A minibinder for a DUF5348 domain-containing protein, one variant at a time

The target is a DUF5348 domain-containing protein from Alicyclobacillus; DUF marks a domain of unknown function. The sequence modelled here may be one domain of a longer protein.

Target sequence: MRVRKAPMAYDQDLWRWVVEGRDAWYSMRAGEDIEIHLGTTSIRGTIHRDEFWSWYIVVNGVPLGLISGKRYTVTITI

The site combines two surfaces. Strands offer greasy side chains, among them Ile36, Leu38, Ile43, Val59 and Val62. Loops add the acidic pair Asp50 and Glu51, the aromatic Phe52 and Trp53, and Lys70. The binder is an 80-residue bundle of short helices.

Starting binder sequence: GESFLEKFVNDPAFRRRAEDYARRWRDDPEAIGREAGFTPEQIEFAREQVLEQMQYLRSLVASGDPELIRQAARDYPPLN

Backbone model:
């Protein structure tokens, strides 16, 4: 099942990135595929955990940190 | 194992490599981003993520409290 163009935010109580689907919220796990939408394009990778209270994605071998105060628009497969 | 933060603080070679990575994104983002196959919009996003994360790491180290840094890293919960 794909959750398309959904908001994702860091939950400071759970210490996890949570994707807000229509019917339920989904906690991300390390190694899962993630697409981040950047307007007319997107960037696709896998999500991983950073020991600094945040997570990062790896895109074509490039690690990019997720910033805990930002909201992202994502597509994921559950 | 030793966290990324602990390595950044305690391992000079590791810290130098992390700083070099961030410097390449700061100074020539199109060179590094195009090698990875990023479009210009993706390069801009990637540069922002890398530089903002490095700024956070530097501010944490600049706090001057290695015990606080180790406590924060130690208390981070394991992944599910």
């Amino acid at each position: 099942m794909r959750v398309r163009k959904a908001p994702m935010a860091y939950d400071q109580d759970l210490w996890r990135w949570v994707v807000e689907g229509r019917d339920a919220w989904y906690s991300m796990r390390a190694g899962e595929d993630i697409e981040i939408h950047l307007g007319t394009t997107s960037i696709r990778g896998t999500i991983h955990r950073d020991e600094f209270w945040s997570w990062y994605i790896v895109v074509n071998g490039v690690p990019l940190g997720l910033i805990s105060g930002k909201r992202y628009t994502v597509t994921i497969t559950i | 194992g030793e966290s990324f933060l602990e390595k950044f603080v305690n391992d000079p070679a590791f810290r130098r490599r992390a700083e070099d990575y961030a410097r390449r994104w700061r100074d020539d983002p199109e060179a590094i981003g195009r090698e990875a196959g990023f479009t210009p919009e993706q390069i801009e996003f990637a540069r922002e993520q890398v530089l903002e994360q490095m700024q956070y790491l530097r501010s944490l180290v600049a706090s001057g409290d290695p015990e606080l840094i180790r406590q924060a890293a130690r208390d981070y919960p394991p992944l599910n």

Structures and outcomes alike are computed, not measured, so read every statement about binding as a prediction. Each variant is compared with the parent sequence, the best design so far. A variant predicted to bind better becomes the new parent; otherwise the parent stays.

Adding Glu41Tyr, Tyr76Phe and Leu79Ile to the binder should make binding weaker, so the parent sequence stays. In the parent, Glu41 on helix 4 rests against the target's Thr41, Tyr76 in the C-terminal loop grazes Trp15 and Ser54, and Leu79 lies on Arg49. The model places none of the new side chains reliably. Phenylalanine lacks tyrosine's hydroxyl, which may matter at position 76, but the contacts cannot settle it.

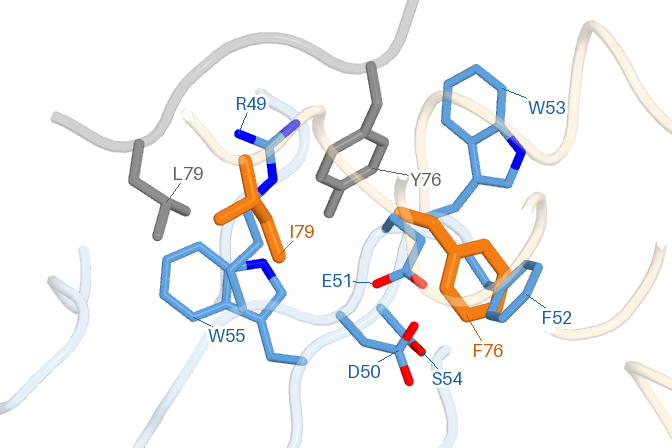
Tyr76Phe and Leu79Ile near the target's Arg49, Trp53 and Ser54, with old side chains in gray, new ones in orange and the target in blue. Only one of the repeated predictions is pictured each time, with dashes for its possible hydrogen bonds; the text goes by what most predictions agree on, which may be fewer bonds.

In the models, Leu5Ser, Gln49Val and Leu79Glu together seem to diminish affinity, and the parent is kept. Leu5 on helix 1 has no lasting contact with the target, while Gln49 on helix 4 hydrogen-bonds to the target's Tyr72 and Leu79 covers Arg49. The new contacts are uncertain. A likely contributor is that valine's side chain cannot hydrogen-bond as glutamine's does.

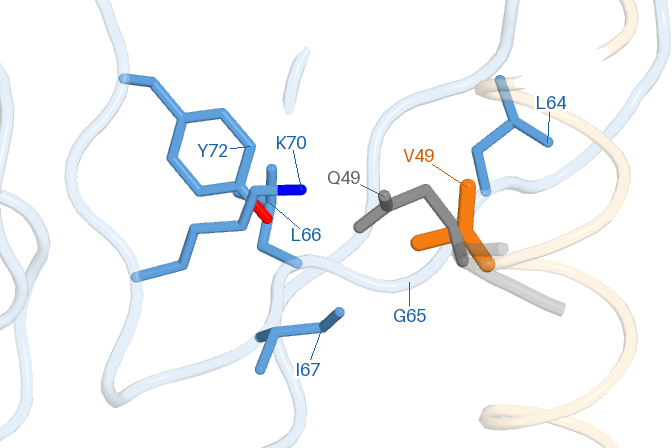
Gln49Val beside the target's Lys70 and Tyr72.

If Gln49Asn, Gln53His and Tyr76Phe are made, the binder is predicted to bind the target worse, and the parent is unchanged. Gln49 again gives up its place by Tyr72, Gln53 on the same helix had only brushed Gly65, and Tyr76 had light contact with Trp15 and Ser54. None of the replacements settles into a trustworthy position. Asparagine keeps glutamine's amide but is shorter, so it may not reach Tyr72 as well.

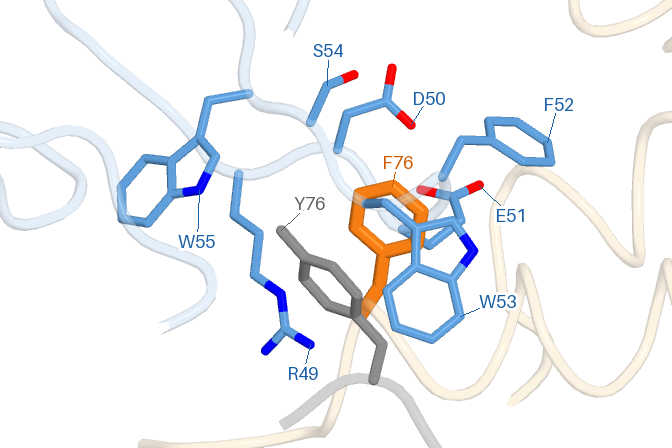
Tyr76Phe near the target's Trp53 and Ser54.

Adding Ala18Lys and Leu79Ala to the binder should make binding tighter, so both mutations are carried into the new parent sequence. Lys18, on helix 2, makes no steady contact of its own. Ala79 leaves Arg49 and lightly meets the target's Glu51 and Trp53. Elsewhere, Phe4 now reaches Ser54 and Pro77 reaches Trp53. Lysine's positive charge may suit the acidic loop nearby, though the contacts do not show this directly.

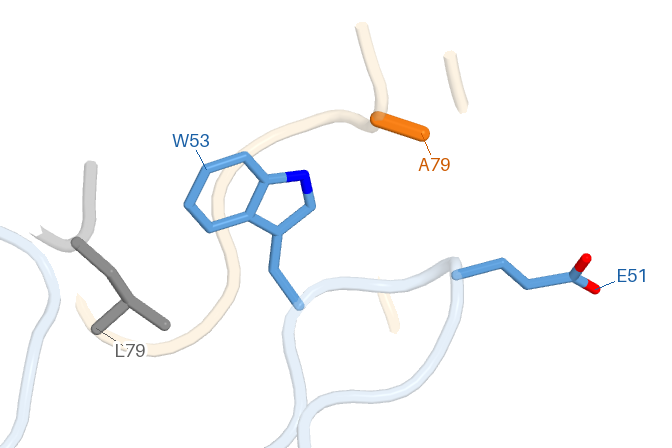
Leu79Ala near the target's Glu51 and Trp53.

Phe4Tyr and Ala36His together seem to leave the predicted affinity intact; with no gain, the parent stays. Phe4, on helix 1, pairs backbone to backbone with the target's Phe52 and lies against Phe52 and Ser54; Tyr4 keeps only the contact with Phe52. On helix 3, His36 retains the backbone hydrogen bond to Asn60 and adds contact with Val62. Phe45 gains Leu64, but Lys7 loses Phe52 and Tyr21 loses Pro63. The gains and losses may roughly cancel.

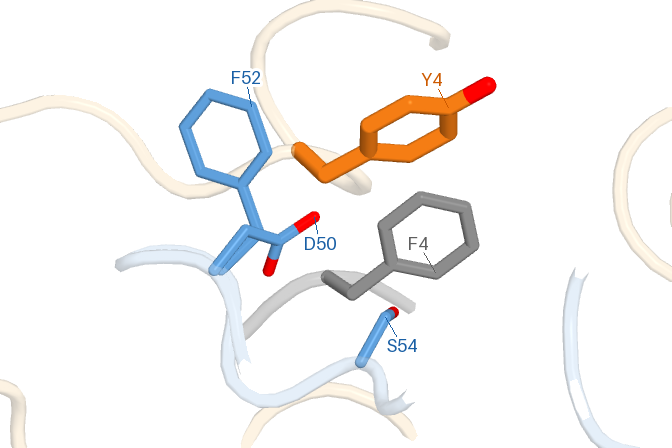
Phe4Tyr beside the target's Phe52 and Ser54.

If Phe38Asn and Gln49Glu are made, the binder is predicted to bind the target far worse, and the parent is kept. Phe38, in the loop before helix 4, fills a greasy patch formed by the target's Ile43, Val59 and Val62. Gln49 hydrogen-bonds to Tyr72 and lies against it. Neither new side chain is placed with confidence. Polar asparagine is probably a poor match for that greasy patch, though the share owed to each mutation is unknown.

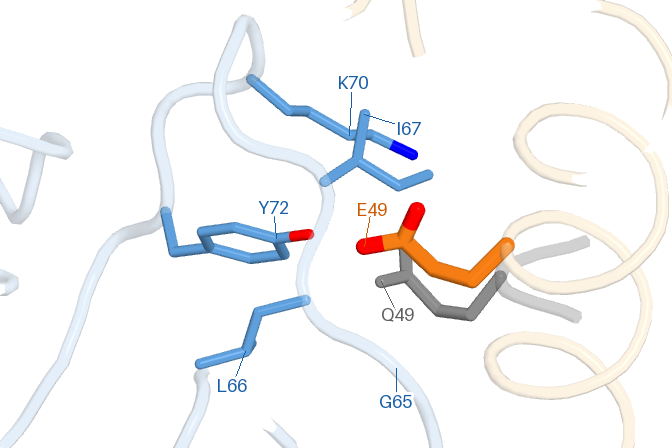
Gln49Glu near the target's Lys70 and Tyr72.

Adding Gln42Tyr and Arg74Tyr to the binder should make binding much weaker, so the parent remains. Gln42, early in helix 4, uses its side chain to hydrogen-bond to the backbone of the target's Ser42 while resting on Ile43. Arg74, on helix 5, skims Tyr10, Gln12 and Trp15. The model is unsure where either tyrosine goes. Tyrosine is bulkier than glutamine and may not fit the same space.

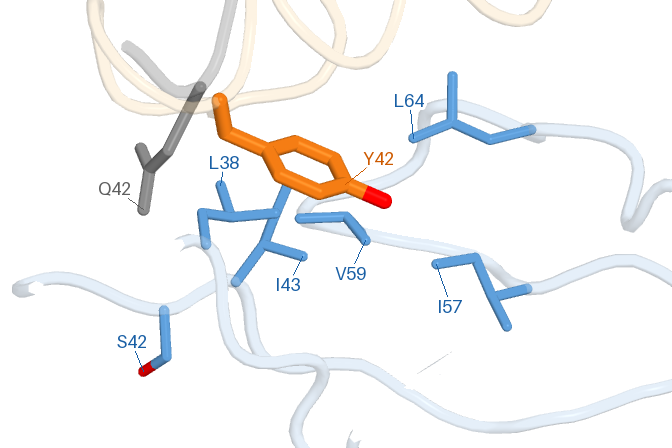
Gln42Tyr near the target's Ser42 and Ile43.

Glu2Trp, Ala46Val and Glu52Met together seem to diminish the predicted affinity, and the parent stays. Glu2, near the N-terminus, touches Phe52 lightly; Ala46 on helix 4 sits against Leu64; Glu52, farther along that helix, covers Ile67 and forms a salt bridge with the target's Lys70. The replacements' contacts are unclear. Methionine has no charge with which to pair with Lys70, a plausible part of the loss.

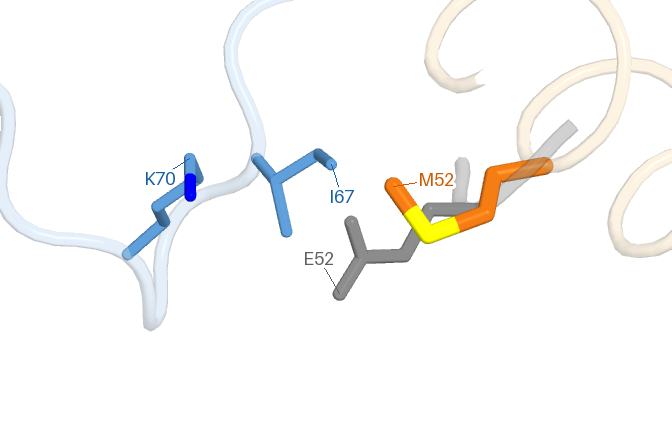
Glu52Met beside the target's Ile67 and Lys70.

If Phe4Val, Glu52Ile and Pro77Ala are made, the binder is predicted to bind the target worse, leaving the parent in place. Val4 still meets Phe52 and Ser54 but loses the backbone pairing with Phe52. Ile52 keeps Ile67 and loses the salt bridge with Lys70. Ala77 merely skims Trp15 and Trp53, which Pro77 had covered. Pro78 gains Trp53, while Asp75 gives up a hydrogen bond to Gln12. The lost charge pair probably contributes, but three mutations changed at once.

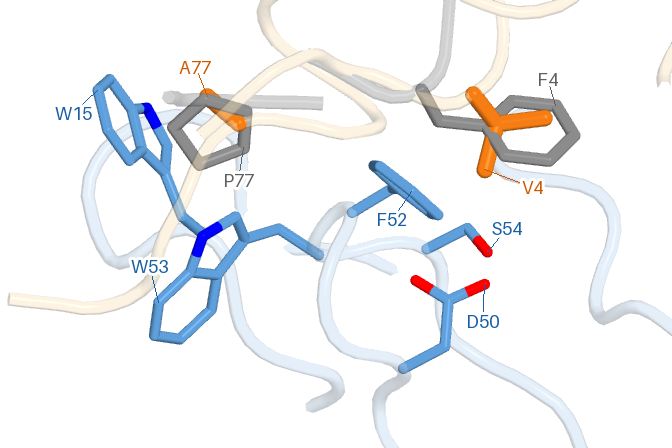
Phe4Val and Pro77Ala near the target's Trp15, Phe52 and Trp53.

Adding Lys7Asp and Pro77Val to the binder should make binding weaker, so neither is kept. Lys7 on helix 1 rests on the target's Phe52; Asp7 has no lasting contact. Val77 still covers Trp15 and Trp53. Glu41 gains Leu38, but Phe4 loses Ser54 and Asp75 loses hydrogen bonds to Gln12 and Ser68. A negative charge at position 7 is likely unwelcome near the target's Asp50 and Glu51.

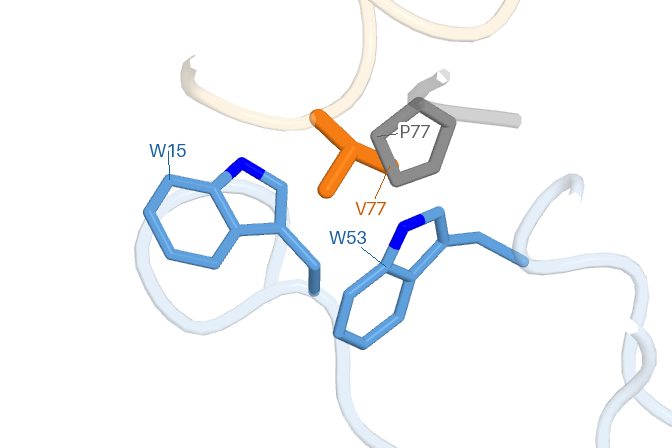
Pro77Val against the target's Trp15 and Trp53.

Phe4Tyr and Ala46Ile together seem to diminish the predicted affinity, and the parent sequence stands. Tyr4 now only brushes Asp50, having lost Phe52 and Ser54. Ile46 stays against Leu64. Glu41 gains a hydrogen bond to Thr40, but Tyr21 loses Pro63, Phe38 loses Ile43 and Phe45 loses Ile36. Since Phe4Tyr was tolerated alongside Ala36His, the bulkier isoleucine may be what disturbs the fit, though the pairing leaves this open.

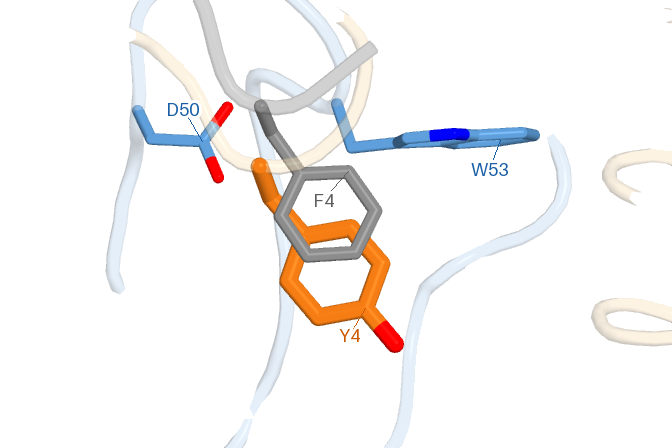
Phe4Tyr near the target's Asp50 and Trp53.

If Ala36Gln and Asn80Tyr are made, the binder is predicted to bind the target worse, and the parent is unchanged. Ala36 hydrogen-bonds through its backbone to the target's Asn60, and Asn80, the last residue, makes slight contact with Trp53. Neither replacement has a dependable position. The larger histidine at position 36 came at no predicted cost earlier, so size alone is a poor explanation, and the contacts offer no better one.

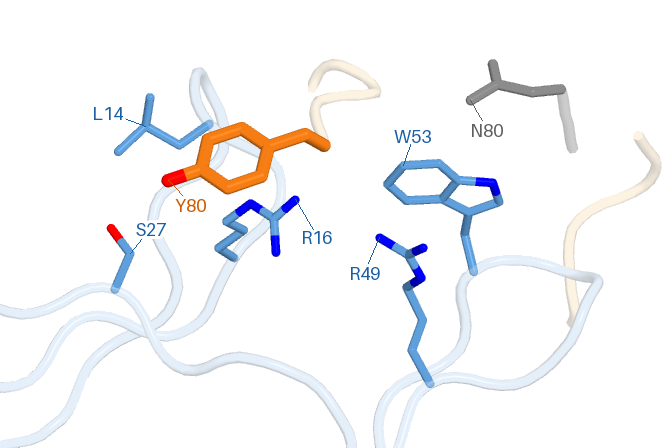
Asn80Tyr near the target's Arg49 and Trp53.

Adding Glu35Ala, Ala73Arg and Arg74Lys to the binder should make binding tighter, and all three join the parent sequence. Positions 35, on helix 3, and 73, on helix 5, have no steady target contact before or after. Lys74 does more than Arg74 did: its backbone hydrogen-bonds to the target's Tyr10 and its side chain lies against Gln12. Ile32 also gains Val62. Lysine preserves the positive charge at 74, which may help, but the three effects cannot be separated.

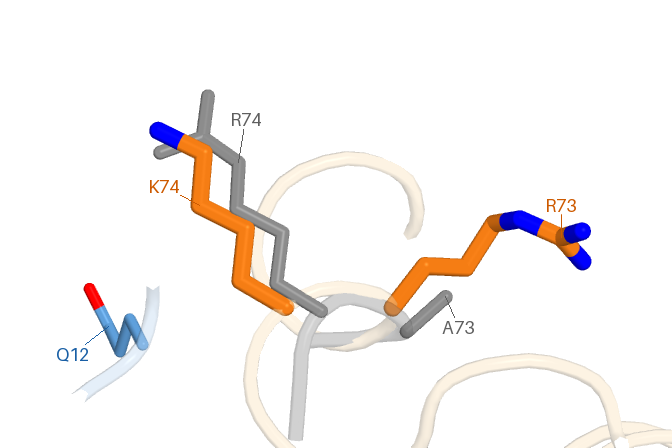
Ala73Arg and Arg74Lys near the target's Gln12.

Phe4Leu and Phe38Leu together seem to diminish the predicted affinity, so the parent is retained. Leu4 only skims the loop from Glu51 to Ser54, and Leu38 makes light contact with Ile43 and Val59, no longer reaching Val62. Lys7 swaps Phe52 for a salt bridge with Glu51, while Gln49 loses its contact with Tyr72. Leucine is greasy but lacks an aromatic ring, so it probably covers less of either patch.

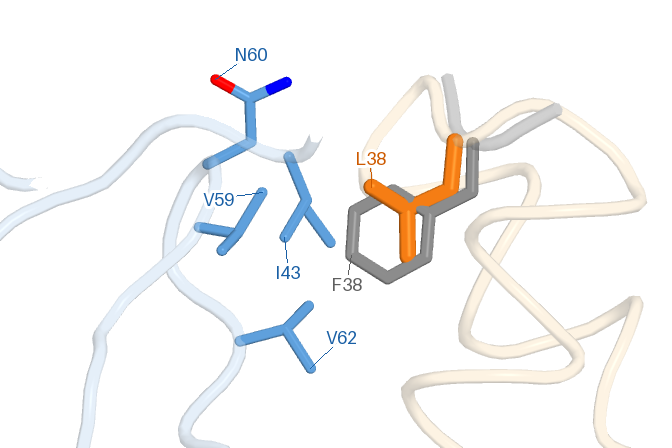
Phe38Leu near the target's Ile43, Val59 and Val62.

If Val50Trp and Pro77Thr are made, the binder is predicted to bind the target worse, and the parent stays. On helix 4, Val50 only touched Leu64; Trp50 lies on Trp53, and its side chain hydrogen-bonds to the backbone of Pro63. Tyr21 loses its own bond to that same backbone, however, and Thr77 keeps Trp15 but drops Trp53. The large tryptophan may displace existing contacts rather than simply add new ones.

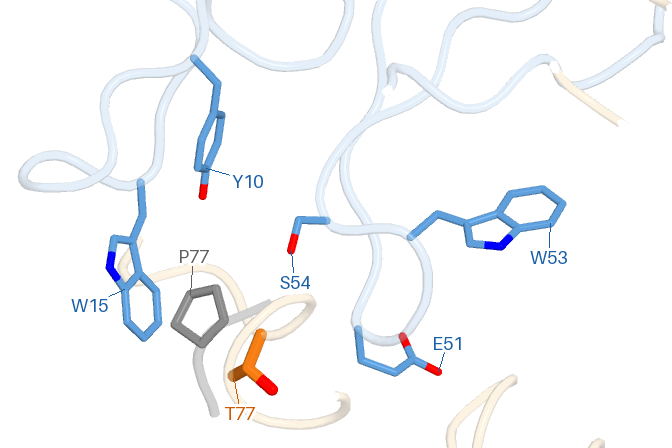
Pro77Thr near the target's Trp15 and Trp53.

Adding Lys7Tyr, Tyr21Ile and Glu52Leu to the binder should make binding much weaker, so none is kept. Tyr7 loses Phe52. Ile21, on helix 2, loses both the contact with Pro63 and the hydrogen bond to its backbone. Leu52 still covers Ile67 but cannot form the salt bridge with Lys70, and Glu48 loses its bridge to that lysine too. Greasy side chains cannot replace these polar interactions, a likely part of this large loss.

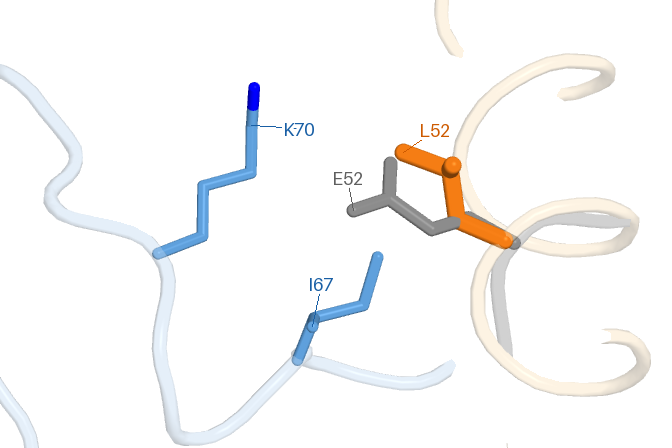
Glu52Leu beside the target's Ile67 and Lys70.

Phe4Asn, Gln42Leu and Asp75Tyr together seem to diminish the predicted affinity severely, and the parent holds. Phe4 covers Phe52 and Ser54, Gln42 bonds to the backbone of Ser42, and Asp75 on helix 5 hydrogen-bonds to Gln12 and Ser68. No replacement is confidently positioned. Leucine's side chain cannot hydrogen-bond to Ser42, one plausible reason among several.

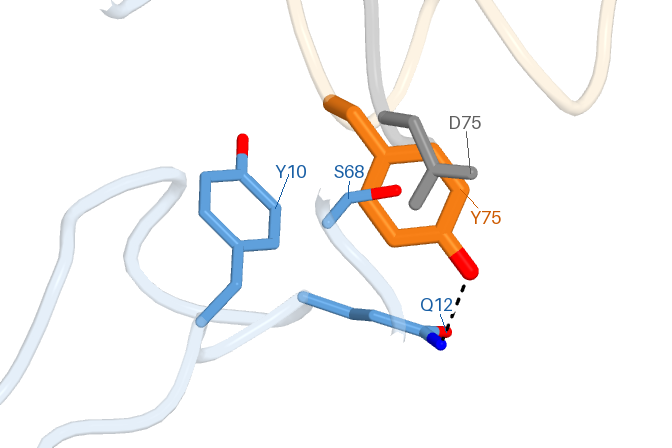
Asp75Tyr near the target's Tyr10, Gln12 and Ser68.

If Tyr56Lys and Arg70Glu are made, the binder is predicted to bind the target far better, and both enter the parent sequence. Tyr56, near the end of helix 4, had no steady contact; Lys56 lies against the target's Ile67. Glu70 on helix 5 touches nothing lasting. Phe4 gains Glu51 and Trp53, and Lys18 now hydrogen-bonds to the backbone of Phe52, although Glu48 loses its salt bridge with Lys70. Lysine's carbon chain can lie on a greasy residue, but that hardly explains so large a gain.

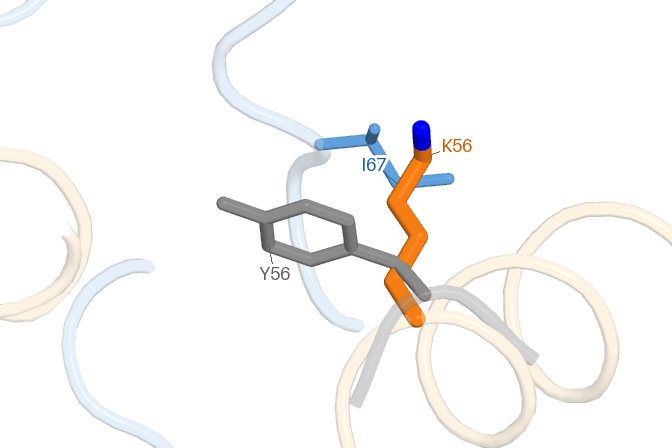
Tyr56Lys beside the target's Ile67.

Adding Phe4Ile and Ala79Lys to the binder should make binding much weaker, so the parent stays. Phe4 spans Glu51, Phe52, Trp53 and Ser54; Ile4 keeps only Ser54. Lys79 moves from Asp50 to Glu51 and Trp53. Meanwhile Lys18 loses Trp53, and Gln49 loses Tyr72 and its bond to the backbone of Gly65. Isoleucine has no aromatic ring to spread over the loop, which probably hurts.

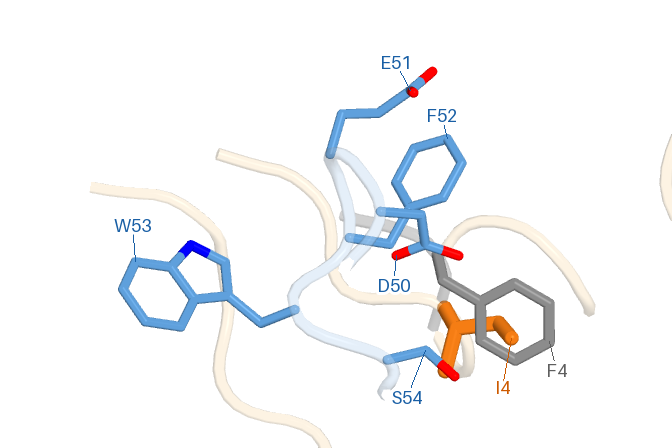
Phe4Ile near the target's Phe52, Trp53 and Ser54.

The best design overall is therefore the parent with Ala18Lys, Glu35Ala, Tyr56Lys, Arg70Glu, Ala73Arg, Arg74Lys and Leu79Ala, predicted to bind far better than the starting binder.

Final binder sequence: GESFLEKFVNDPAFRRRKEDYARRWRDDPEAIGRAAGFTPEQIEFAREQVLEQMQKLRSLVASGDPELIEQARKDYPPAN

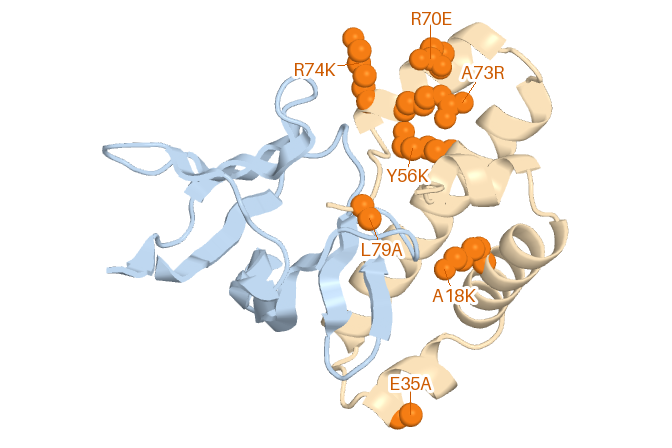
The whole final complex, with the target in pale blue, the binder in pale orange and the side chains that differ from the start as orange spheres.

What does this target want from a binder? The predictions favor broad aromatic side chains on its greasy surfaces. Phenylalanine at 4 covers the loop from Glu51 to Ser54; tyrosine there was neutral in one pairing and worse in another, while valine, leucine, isoleucine and asparagine appeared only in weaker variants. Phenylalanine at 38 suits Ile43, Val59 and Val62 better than leucine or asparagine appeared to.

Helix 4 needs specific polar groups among its greasy contacts. Glutamine is favored at 42 for the Ser42 backbone and at 49 for Tyr72, and glutamate at 52 for Lys70. Uncharged greasy residues at 52 kept Ile67 in some models, yet every variant carrying one fared worse. Alanine at 46 looks preferable to valine or isoleucine, and proline at 77 to alanine, valine or threonine.

Near the acidic loop, lysine at 7 and 18 fits the predictions, while aspartate at 7 is best avoided. Lysine at 79 shows that positive charge is no guarantee: it came with a large loss, though alongside Phe4Ile. Lysine at 56 and 74 belongs to favored combinations, and tyrosine at 21 is worth keeping for Pro63. Because the mutations were always made in groups, these are preferences to test one at a time, not settled rules.